Biochemist: This site on a bacterial uracil-DNA glycosylase-like domain-containing protein mixes charged side chains with aromatic and aliphatic ones. How does a nanobody cover the greasy patches while satisfying the polar groups between them?

The target: MVIAESHYLPNGSTAHLSPEEWYNGDDKRLDSTEKSWIATSDIVRYSGNRIFNNIYNALIESGIDSDGAKEQIFFMNYFQRPAIEKRSFKNVCTQLDKDEADKNLRKVISILKPDLIIFVSKYAVVVAEETELWKFTNTINCIYTYTNHPSTVWWNKATRPDFFKGRTSKEHFKFFLKENKFIID

The starting nanobody: QVQLQESGGGLVQPGGSLRLSCAASGRTSDILWMSWFRQAPGKEREFVATAGWGGGRTFYADSVQGRFTVSRDNAKNTVYLQMNSLKPEDTAVYYCAIETVDSPDGEYDYWGQGTQVTVSS

Backbone model:
């Protein structure tokens, strides 16, 4: 399962500015433009886009076989309220947003029972770490890690000494699959 | 704009302990991760430990695993490095560095001035 940060609404939109009104559904009137910006469902199956293709290619290079793997790749956003256009959700995030995101993610994990979760947002994984998500996922044979967003040039370039032990995101993902026995011995 | 100030360095005997602090000021809401690095004379700067906000994941270099503990106080915007069982090889200038939401992954935007740790008889 791949977890990004949030949807966006265009500059000038106001429907998402109050967290309480957003989660209560009291004012969810969106115009046709706003609806088109968030038209993606909450959980998205594999498509031919760059995010899924780069994840899928790393699975193939790791020896995980092709057609069944595509149907097992799901995408969702961590935060359930849209951000302001071209800005990190961090700029508008409240404690209510964090509580709703955590509650929603734990529910989704309980239903889908993913083996593997990849966070592709720095802020989303930081908030997930604050909620102690690892304590929950450890109880259900679910593991997660963080990578650079697969649609960026950084997928094959940027390294870090901490999470990636000096590897790129692609190398880290493949190494993570091997170390957690997703690859046949 | 974030400013970082390390403190708590000094001279200590082998087997001793020190606690380093890194106080962040300015736009601290932008901080995602804070890391400790060190540089010994004539050596390249090396990674020591990483802490995230909220008591999340911590990471350690193999050379310090089990001896050093990174922790934080969110109310003070301060990260600590508890160094136990110190060895002469731990002698270095210790630097605090931060990664923000806007930085490229693995790039540290802001660095402190460093604090000297000397482990000697």
């Amino acid at each position: 399962m791949v977890i990004a940060e949030s949807h966006y609404l265009p500059n000038g939109s106001t429907a998402h500015l109050s967290p309480e009104e957003w989660y209560n559904g009291d004012d969810k009137r969106l115009d046709s433009t706003e609806k088109s910006w968030i038209a993606t469902s909450d959980i998205v199956r594999y498509s031919g886009n760059r995010i899924f293709n780069n994840i899928y290619n790393a699975l193939i290079e790791s020896g995980i076989d092709s057609d069944g793997a595509k149907e097992q790749i799901f995408f969702m956003n961590y935060f359930q309220r849209p951000a302001i256009e071209k800005r990190s959700f961090k700029n508008v995030c409240t404690q209510l947003d964090k509580d709703e995101a955590d509650k929603n993610l734990r529910k989704v994990i309980s239903i889908l029972k993913p083996d593997l979760i990849i966070f592709v947002s720095k802020y989303a994984v930081v908030v997930a770490e604050e909620t102690e998500l690892w304590k929950f996922t450890n109880t259900i044979n679910c593991i997660y890690t963080y990578t650079n967003h697969p649609s960026t040039v950084w997928w094959n370039k940027a390294t870090r000494p901490d999470f990636f032990k000096g590897r790129t995101s692609k190398e880290h993902f493949k190494f993570f699959l091997k170390e957690n026995k997703f690859i046949i011995d | 704009q974030v400013q970082l100030q390390e403190s708590g360095g000094g001279l200590v005997q082998p087997g001793g302990s020190l606690r380093l602090s890194c106080a962040a000021s300015g736009r601290t809401s932008d901080i995602l991760w804070m890391s400790w690095f060190r540089q010994a004379p004539g050596k390249e700067r090396e990674f020591v430990a990483t802490a995230g906000w909220g008591g999340g994941r911590t990471f350690y270099a193999d050379s310090v695993q089990g001896r050093f503990t990174v922790s934080r106080d969110n109310a003070k915007n301060t990260v600590y490095l508890q160094m136990n069982s110190l060895k002469p090889e731990d002698t270095a200038v210790y630097y605090c560095a931060i990664e923000t939401v806007d930085s490229p992954d693995g790039e540290y935007d802001y660095w402190g001035q460093g604090t000297q740790v000397t482990v000697s008889s």

Structural biologist: Every structure and outcome here is computed, not measured. Numbering is sequential along each chain, without an antibody scheme. Mutated residues are always the binder's, and their contact partners the target's.

Biochemist: Take arginine in place of Gly54, threonine in place of Arg57 and proline in place of Asp105. Gly54 grazes Glu129, Arg57 salt-bridges it, and Asp105 bonds to Tyr146, Asn148 and Arg160. Does this cost us binding?

Structural biologist: Yes, a great deal is predicted lost, so the start remains our reference. No reliable pose emerges to explain why.

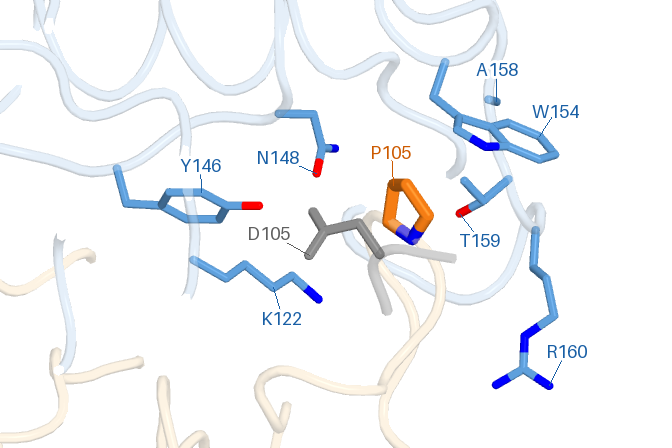
Proline in place of Asp105 near target Asn148 and Arg160, with the old side chain gray, the new orange and target residues blue. Throughout, dashed lines are the polar contacts of just the one model drawn; the discussion ignores those that don't recur across predictions.

Biochemist: Next, leucine in place of Trp33 and methionine in place of Gly52. Trp33 touches Lys122, Val125, Val126, Tyr146, Arg160 and Phe163; Gly52 has no steady partner. Does this variant retain less affinity?

Structural biologist: No, it is predicted to hold more, and becomes the reference. Leu33 keeps Phe163, Met52 reaches Val125, and binder Asp30 pairs with Lys90. Two smaller hydrophobic groups may fit better than one rigid indole.

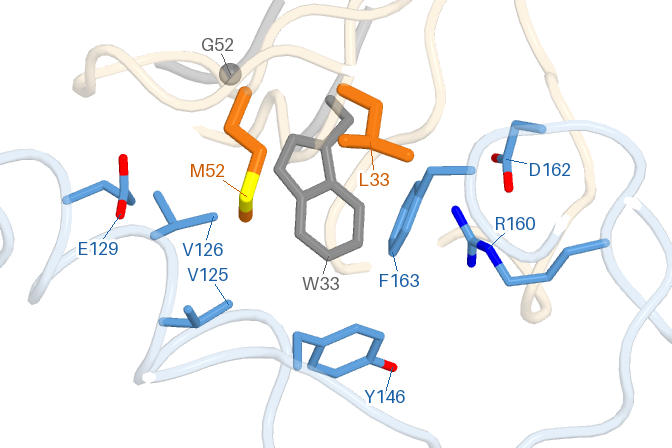
Leucine in place of Trp33 and methionine in place of Gly52, with target Val125 and Phe163.

Biochemist: Now arginine in place of Gly54, which grazes Glu129, and valine in place of Arg57, here only brushing Tyr144. Is binding up, down or flat?

Structural biologist: Up, in the prediction, and both carry forward. Arg54 lies against Glu129 and Trp134, with a backbone hydrogen bond to Glu129. Val57 bonds backbone to backbone with Tyr144 and touches Thr145 and Phe176. Beta-branched residues favor extended backbones, which may help pairing with this target strand.

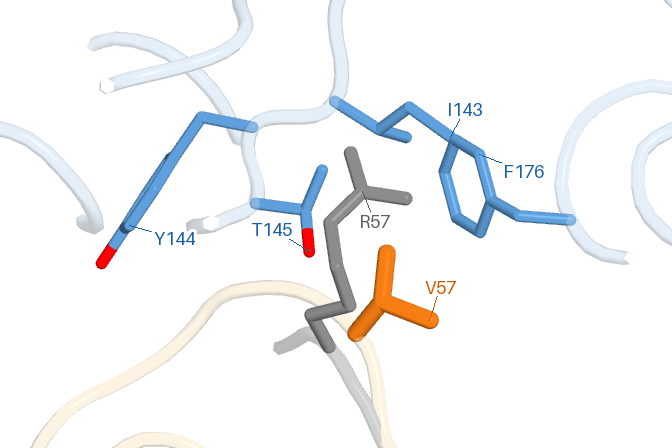
Valine in place of Arg57 beside target Tyr144, Thr145 and Phe176, with the old binder overlaid on the new pose.

Biochemist: Consider glutamine in place of Leu33 and isoleucine in place of Gly106. Both old residues now just skim Arg160. Is there a cost?

Structural biologist: Yes, a large predicted one. Both newcomers reach Tyr146, but the pose shifts and binder Met52 leaves Val125. The new contacts may displace better ones.

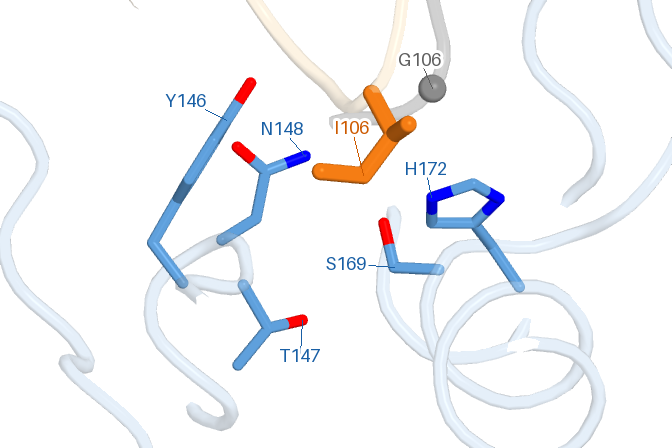
Isoleucine in place of Gly106 near target Tyr146, Thr147 and His172, with the old binder overlaid on the new pose.

Biochemist: What about threonine in place of both Ile31 and Val57, with proline in place of Asp105? Ile31 grazes Val126, Val57 holds the strand, and Asp105 now salt-bridges Lys122. Is less affinity retained?

Structural biologist: No, modelled affinity rises, making this the reference. Thr31 still grazes Val126, Thr57 keeps valine's contacts while hydrogen-bonding to Thr145, and Pro105 rests on Trp154 and Thr159. Threonine offers valine's shape with a hydroxyl, and proline suits aromatic faces, so either could contribute.

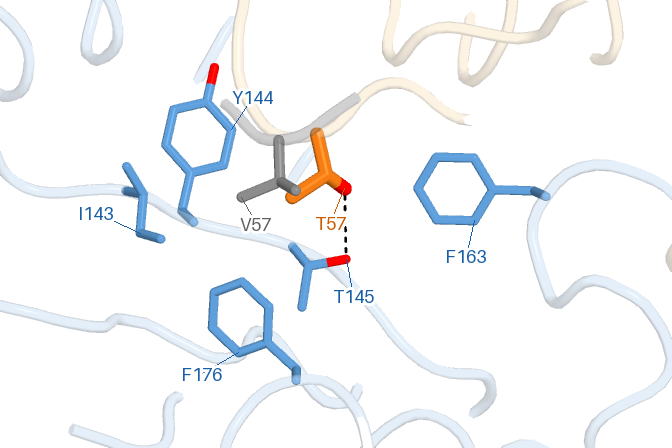
Threonine in place of Val57, with target Tyr144, Thr145 and Phe176.

Biochemist: Then methionine in place of Thr31, near Val126, and serine in place of Gly55, whose backbone bonds to Glu129. Up, down or flat?

Structural biologist: Predicted binding is far down. Met31 finds no steady partner. Ser55 keeps the bond and adds Trp134, but binder Met52 loses Tyr144 and Thr145. Perhaps the loop needs glycine's flexibility to seat properly.

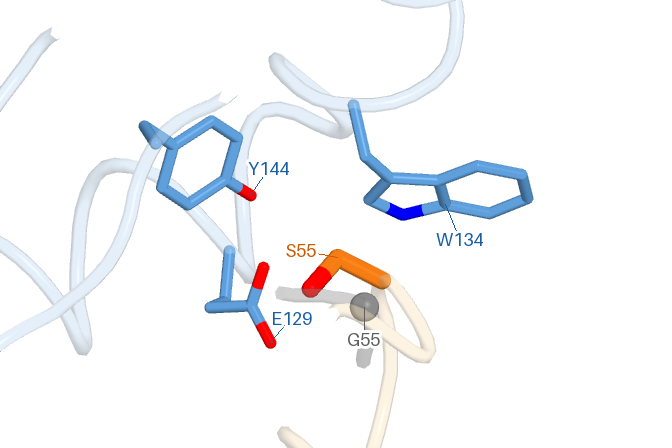
Serine in place of Gly55, with target Glu129 and Trp134.

Biochemist: Suppose we have asparagine in place of Arg54, which lies on Glu129 and Trp134, and aspartate in place of Gly56, whose backbone bonds to Tyr144. Does that cost anything?

Structural biologist: Yes, computed binding falls sharply. Asn54 only brushes arginine's partners, and Asp56 makes no lasting contact. Asparagine may be too short, and aspartate may distort the loop.

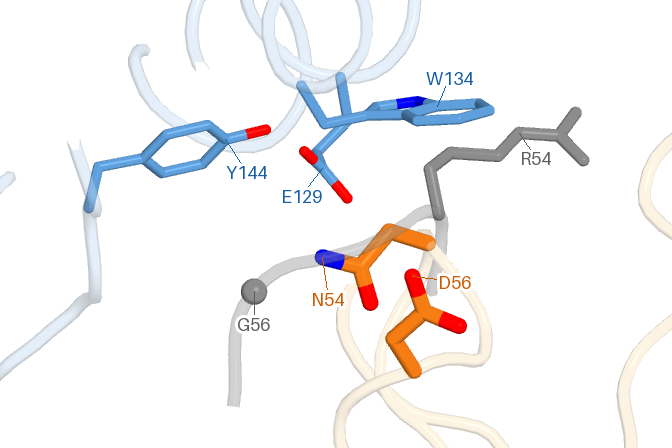
Asparagine in place of Arg54 and aspartate in place of Gly56, with target Glu129, Trp134 and Tyr144.

Biochemist: And serine in place of Asp30, the partner of Lys90, with arginine in place of Gly56, the partner of Tyr144? Does it retain less affinity?

Structural biologist: Yes, far less is predicted. Ser30 grazes Val126. Arg56 bonds to Asn138 and Cys142, but binder Thr57 loses its backbone pairing with Tyr144 and its bond to Thr145. Disturbed strand pairing is a plausible cause.

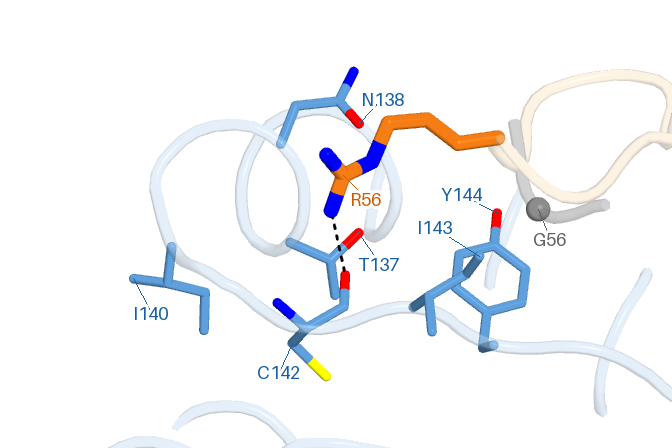
Arginine in place of Gly56, with target Asn138, Cys142 and Tyr144.

Biochemist: Now phenylalanine in place of Met52, tyrosine in place of Thr57 and aspartate in place of Pro105. Met52 spans Val125, Phe163 and the strand that Thr57 pairs with; Pro105 touches Trp154 and Thr159. Up, down or flat?

Structural biologist: Down steeply, as modelled. Phe52 retains Thr145 and Tyr146, Tyr57 keeps only Phe176, and Asp105 regains Lys122. Backbone bonds to Tyr144 vanish, suggesting the rings crowd the strand.

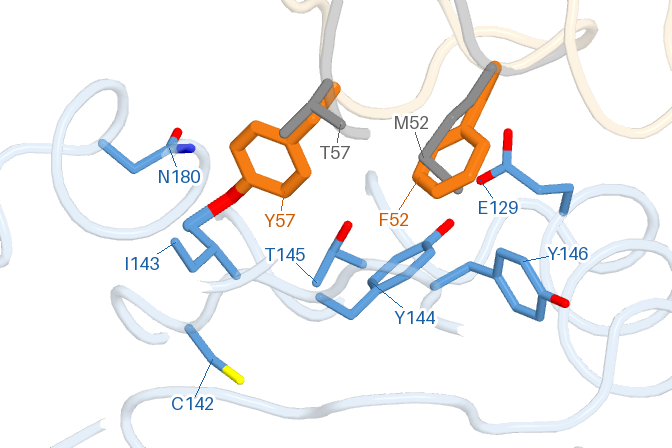
Phenylalanine in place of Met52 and tyrosine in place of Thr57, with target Tyr144, Thr145 and Tyr146.

Biochemist: Take isoleucine in place of Asp30 and leucine in place of Asp102. Both aspartates salt-bridge Lys90. Do we give up binding?

Structural biologist: Yes, the predicted loss is large. Ile30 skims Val126, Leu102 leans on Lys90, and binder Gly56 loses its Tyr144 bond. Greasy side chains may suit this charged spot poorly.

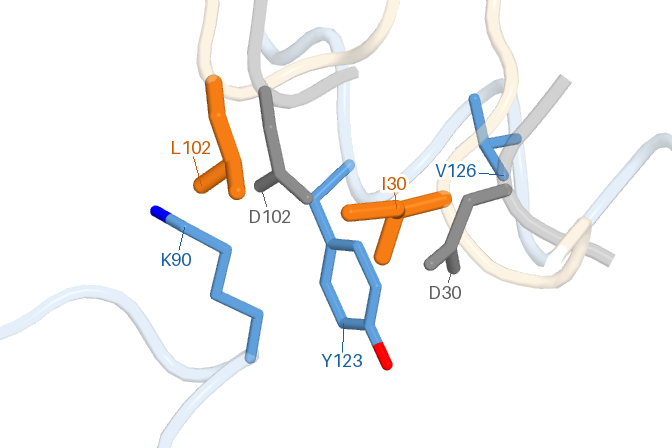
Isoleucine in place of Asp30 and leucine in place of Asp102, with target Lys90 and Val126.

Biochemist: Next, lysine in place of Thr50, glutamate in place of Asp102 and tyrosine in place of Gly106. Thr50 touches Asp162 and Phe163, Asp102 pairs with Lys90, and Gly106 skims Thr159 and Arg160. Is less affinity left?

Structural biologist: Yes, much less is expected. Added bulk could be responsible, but no dependable pose supports that guess.

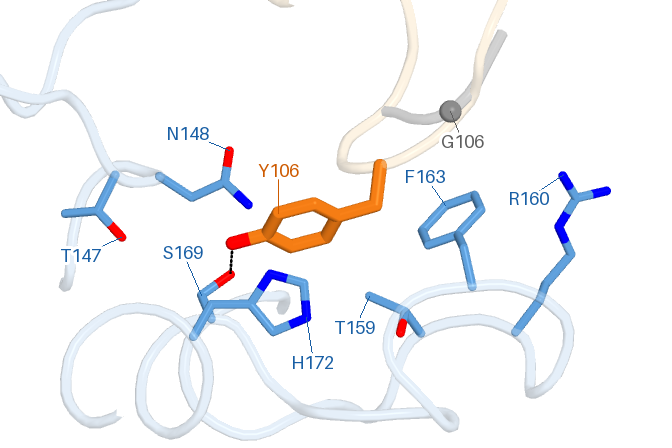
Tyrosine in place of Gly106, with target Thr159, Arg160 and His172.

Biochemist: How about glutamine in place of Thr50, against Asp162 and Phe163, and methionine in place of Gly55, bonded to Glu129? Up, down or flat?

Structural biologist: Far down, by prediction. Gln50 keeps only Phe163. Met55 adds Trp134 while binder Met52 loses Tyr144 and Thr145. That echoes the serine variant, suggesting a side chain at 55 unseats the loop.

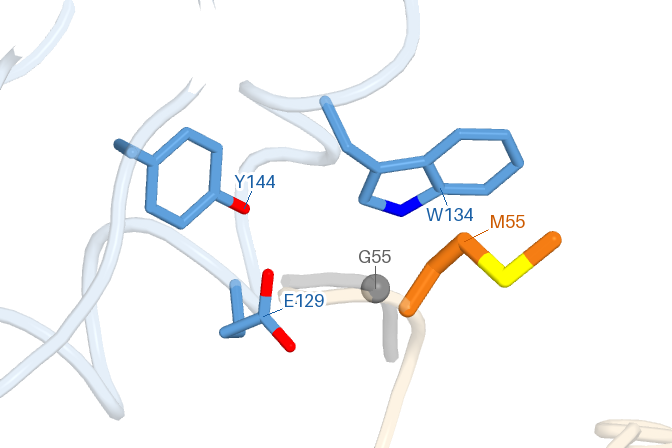
Methionine in place of Gly55, with target Glu129 and Trp134.

Biochemist: Consider leucine in place of Gly56, tyrosine in place of Val101 and glutamine in place of Tyr108. Gly56 bonds to Tyr144, Val101 nestles among Lys90, Lys122, Tyr123 and Val126, and Tyr108 bonds to Asp162. Any cost?

Structural biologist: Yes, a heavy one in predicted binding. The pose is too uncertain for contacts to explain it.

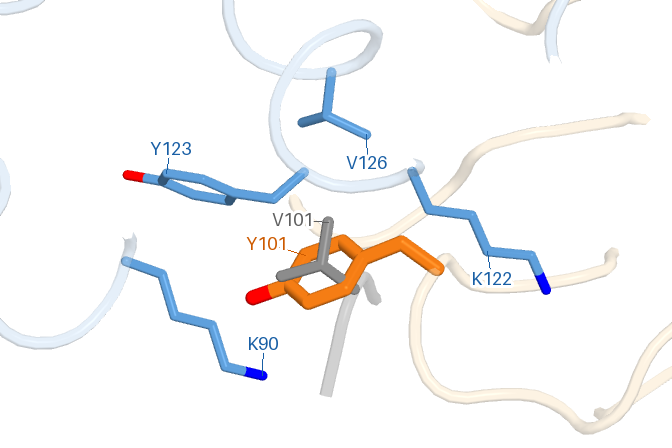
Tyrosine in place of Val101, with target Lys90, Lys122, Tyr123 and Val126.

Biochemist: Then arginine in place of Leu32, which touches Lys122, Val126 and Tyr146, and asparagine in place of Asp102, paired with Lys90. Does this retain less affinity?

Structural biologist: Yes, far less is computed, with no trustworthy pose. Conceivably the target's lysines repel the added positive charge.

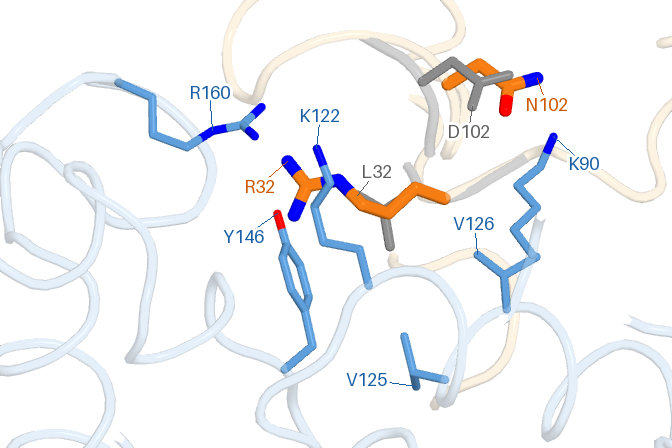
Arginine in place of Leu32 and asparagine in place of Asp102, overlaid on the earlier pose near target Lys90 and Lys122.

Biochemist: And threonine in place of Asp30 with glycine in place of Asp102, both partners of Lys90? Up, down or flat?

Structural biologist: About flat in the prediction, so the reference stays. Thr30 grazes Val126 and Gly102 hardly reaches Lys90. Both salt bridges seem dispensable, so their loss alone probably doesn't explain the isoleucine and leucine result.

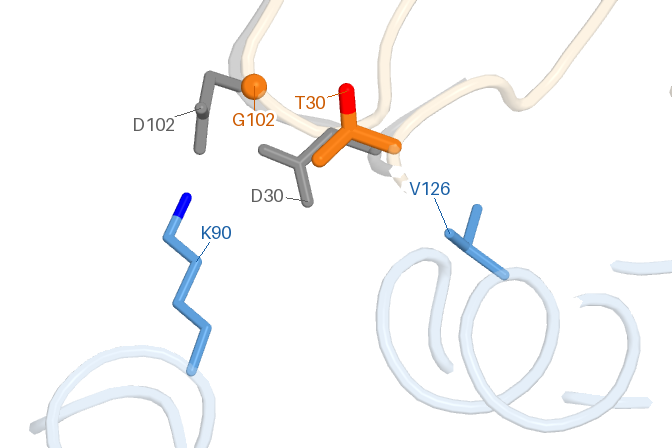
Threonine in place of Asp30 and glycine in place of Asp102, with target Lys90 and Val126.

Biochemist: Which design comes out best overall?

Structural biologist: The one carrying Thr31, Leu33, Met52, Arg54, Thr57 and Pro105. Its predicted binding is far better than the start's, with a confidently modelled interface.

Its sequence: QVQLQESGGGLVQPGGSLRLSCAASGRTSDTLLMSWFRQAPGKEREFVATAMWRGGTTFYADSVQGRFTVSRDNAKNTVYLQMNSLKPEDTAVYYCAIETVDSPPGEYDYWGQGTQVTVSS

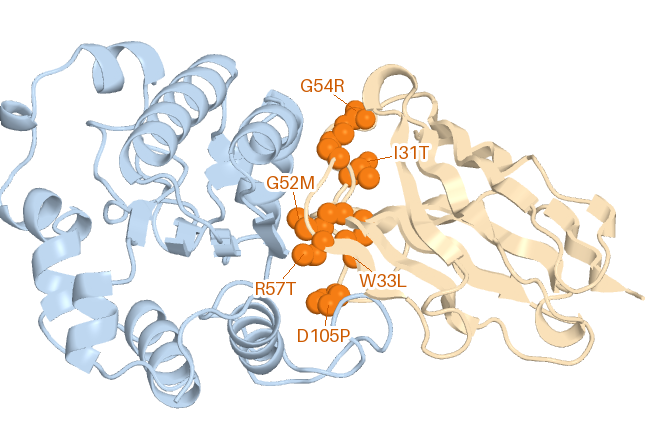
The final complex, target pale blue and binder pale orange, with side chains that differ from the start as orange spheres.

Biochemist: So what does this target want from a binder?

Structural biologist: The predictions favor a CDR2 loop seated along the target strand from Tyr144 to Tyr146. On the binder, that means flexible, hydrophobic methionine at 52, long arginine at 54, glycines at 55 and 56, and a small beta-branched residue at 57. They also favor compact nonpolar side chains at binder positions 32, 33, 101 and 105, covering target Val126, Tyr146, Trp154 and Phe163.

They disfavor rings at binder 52 and 57, extra bulk at 50 and 106, positive charge at 32, and greasy replacements at 30 and 102, although the acids there appear optional. Because the mutations come in groups, each single-position preference remains an inference.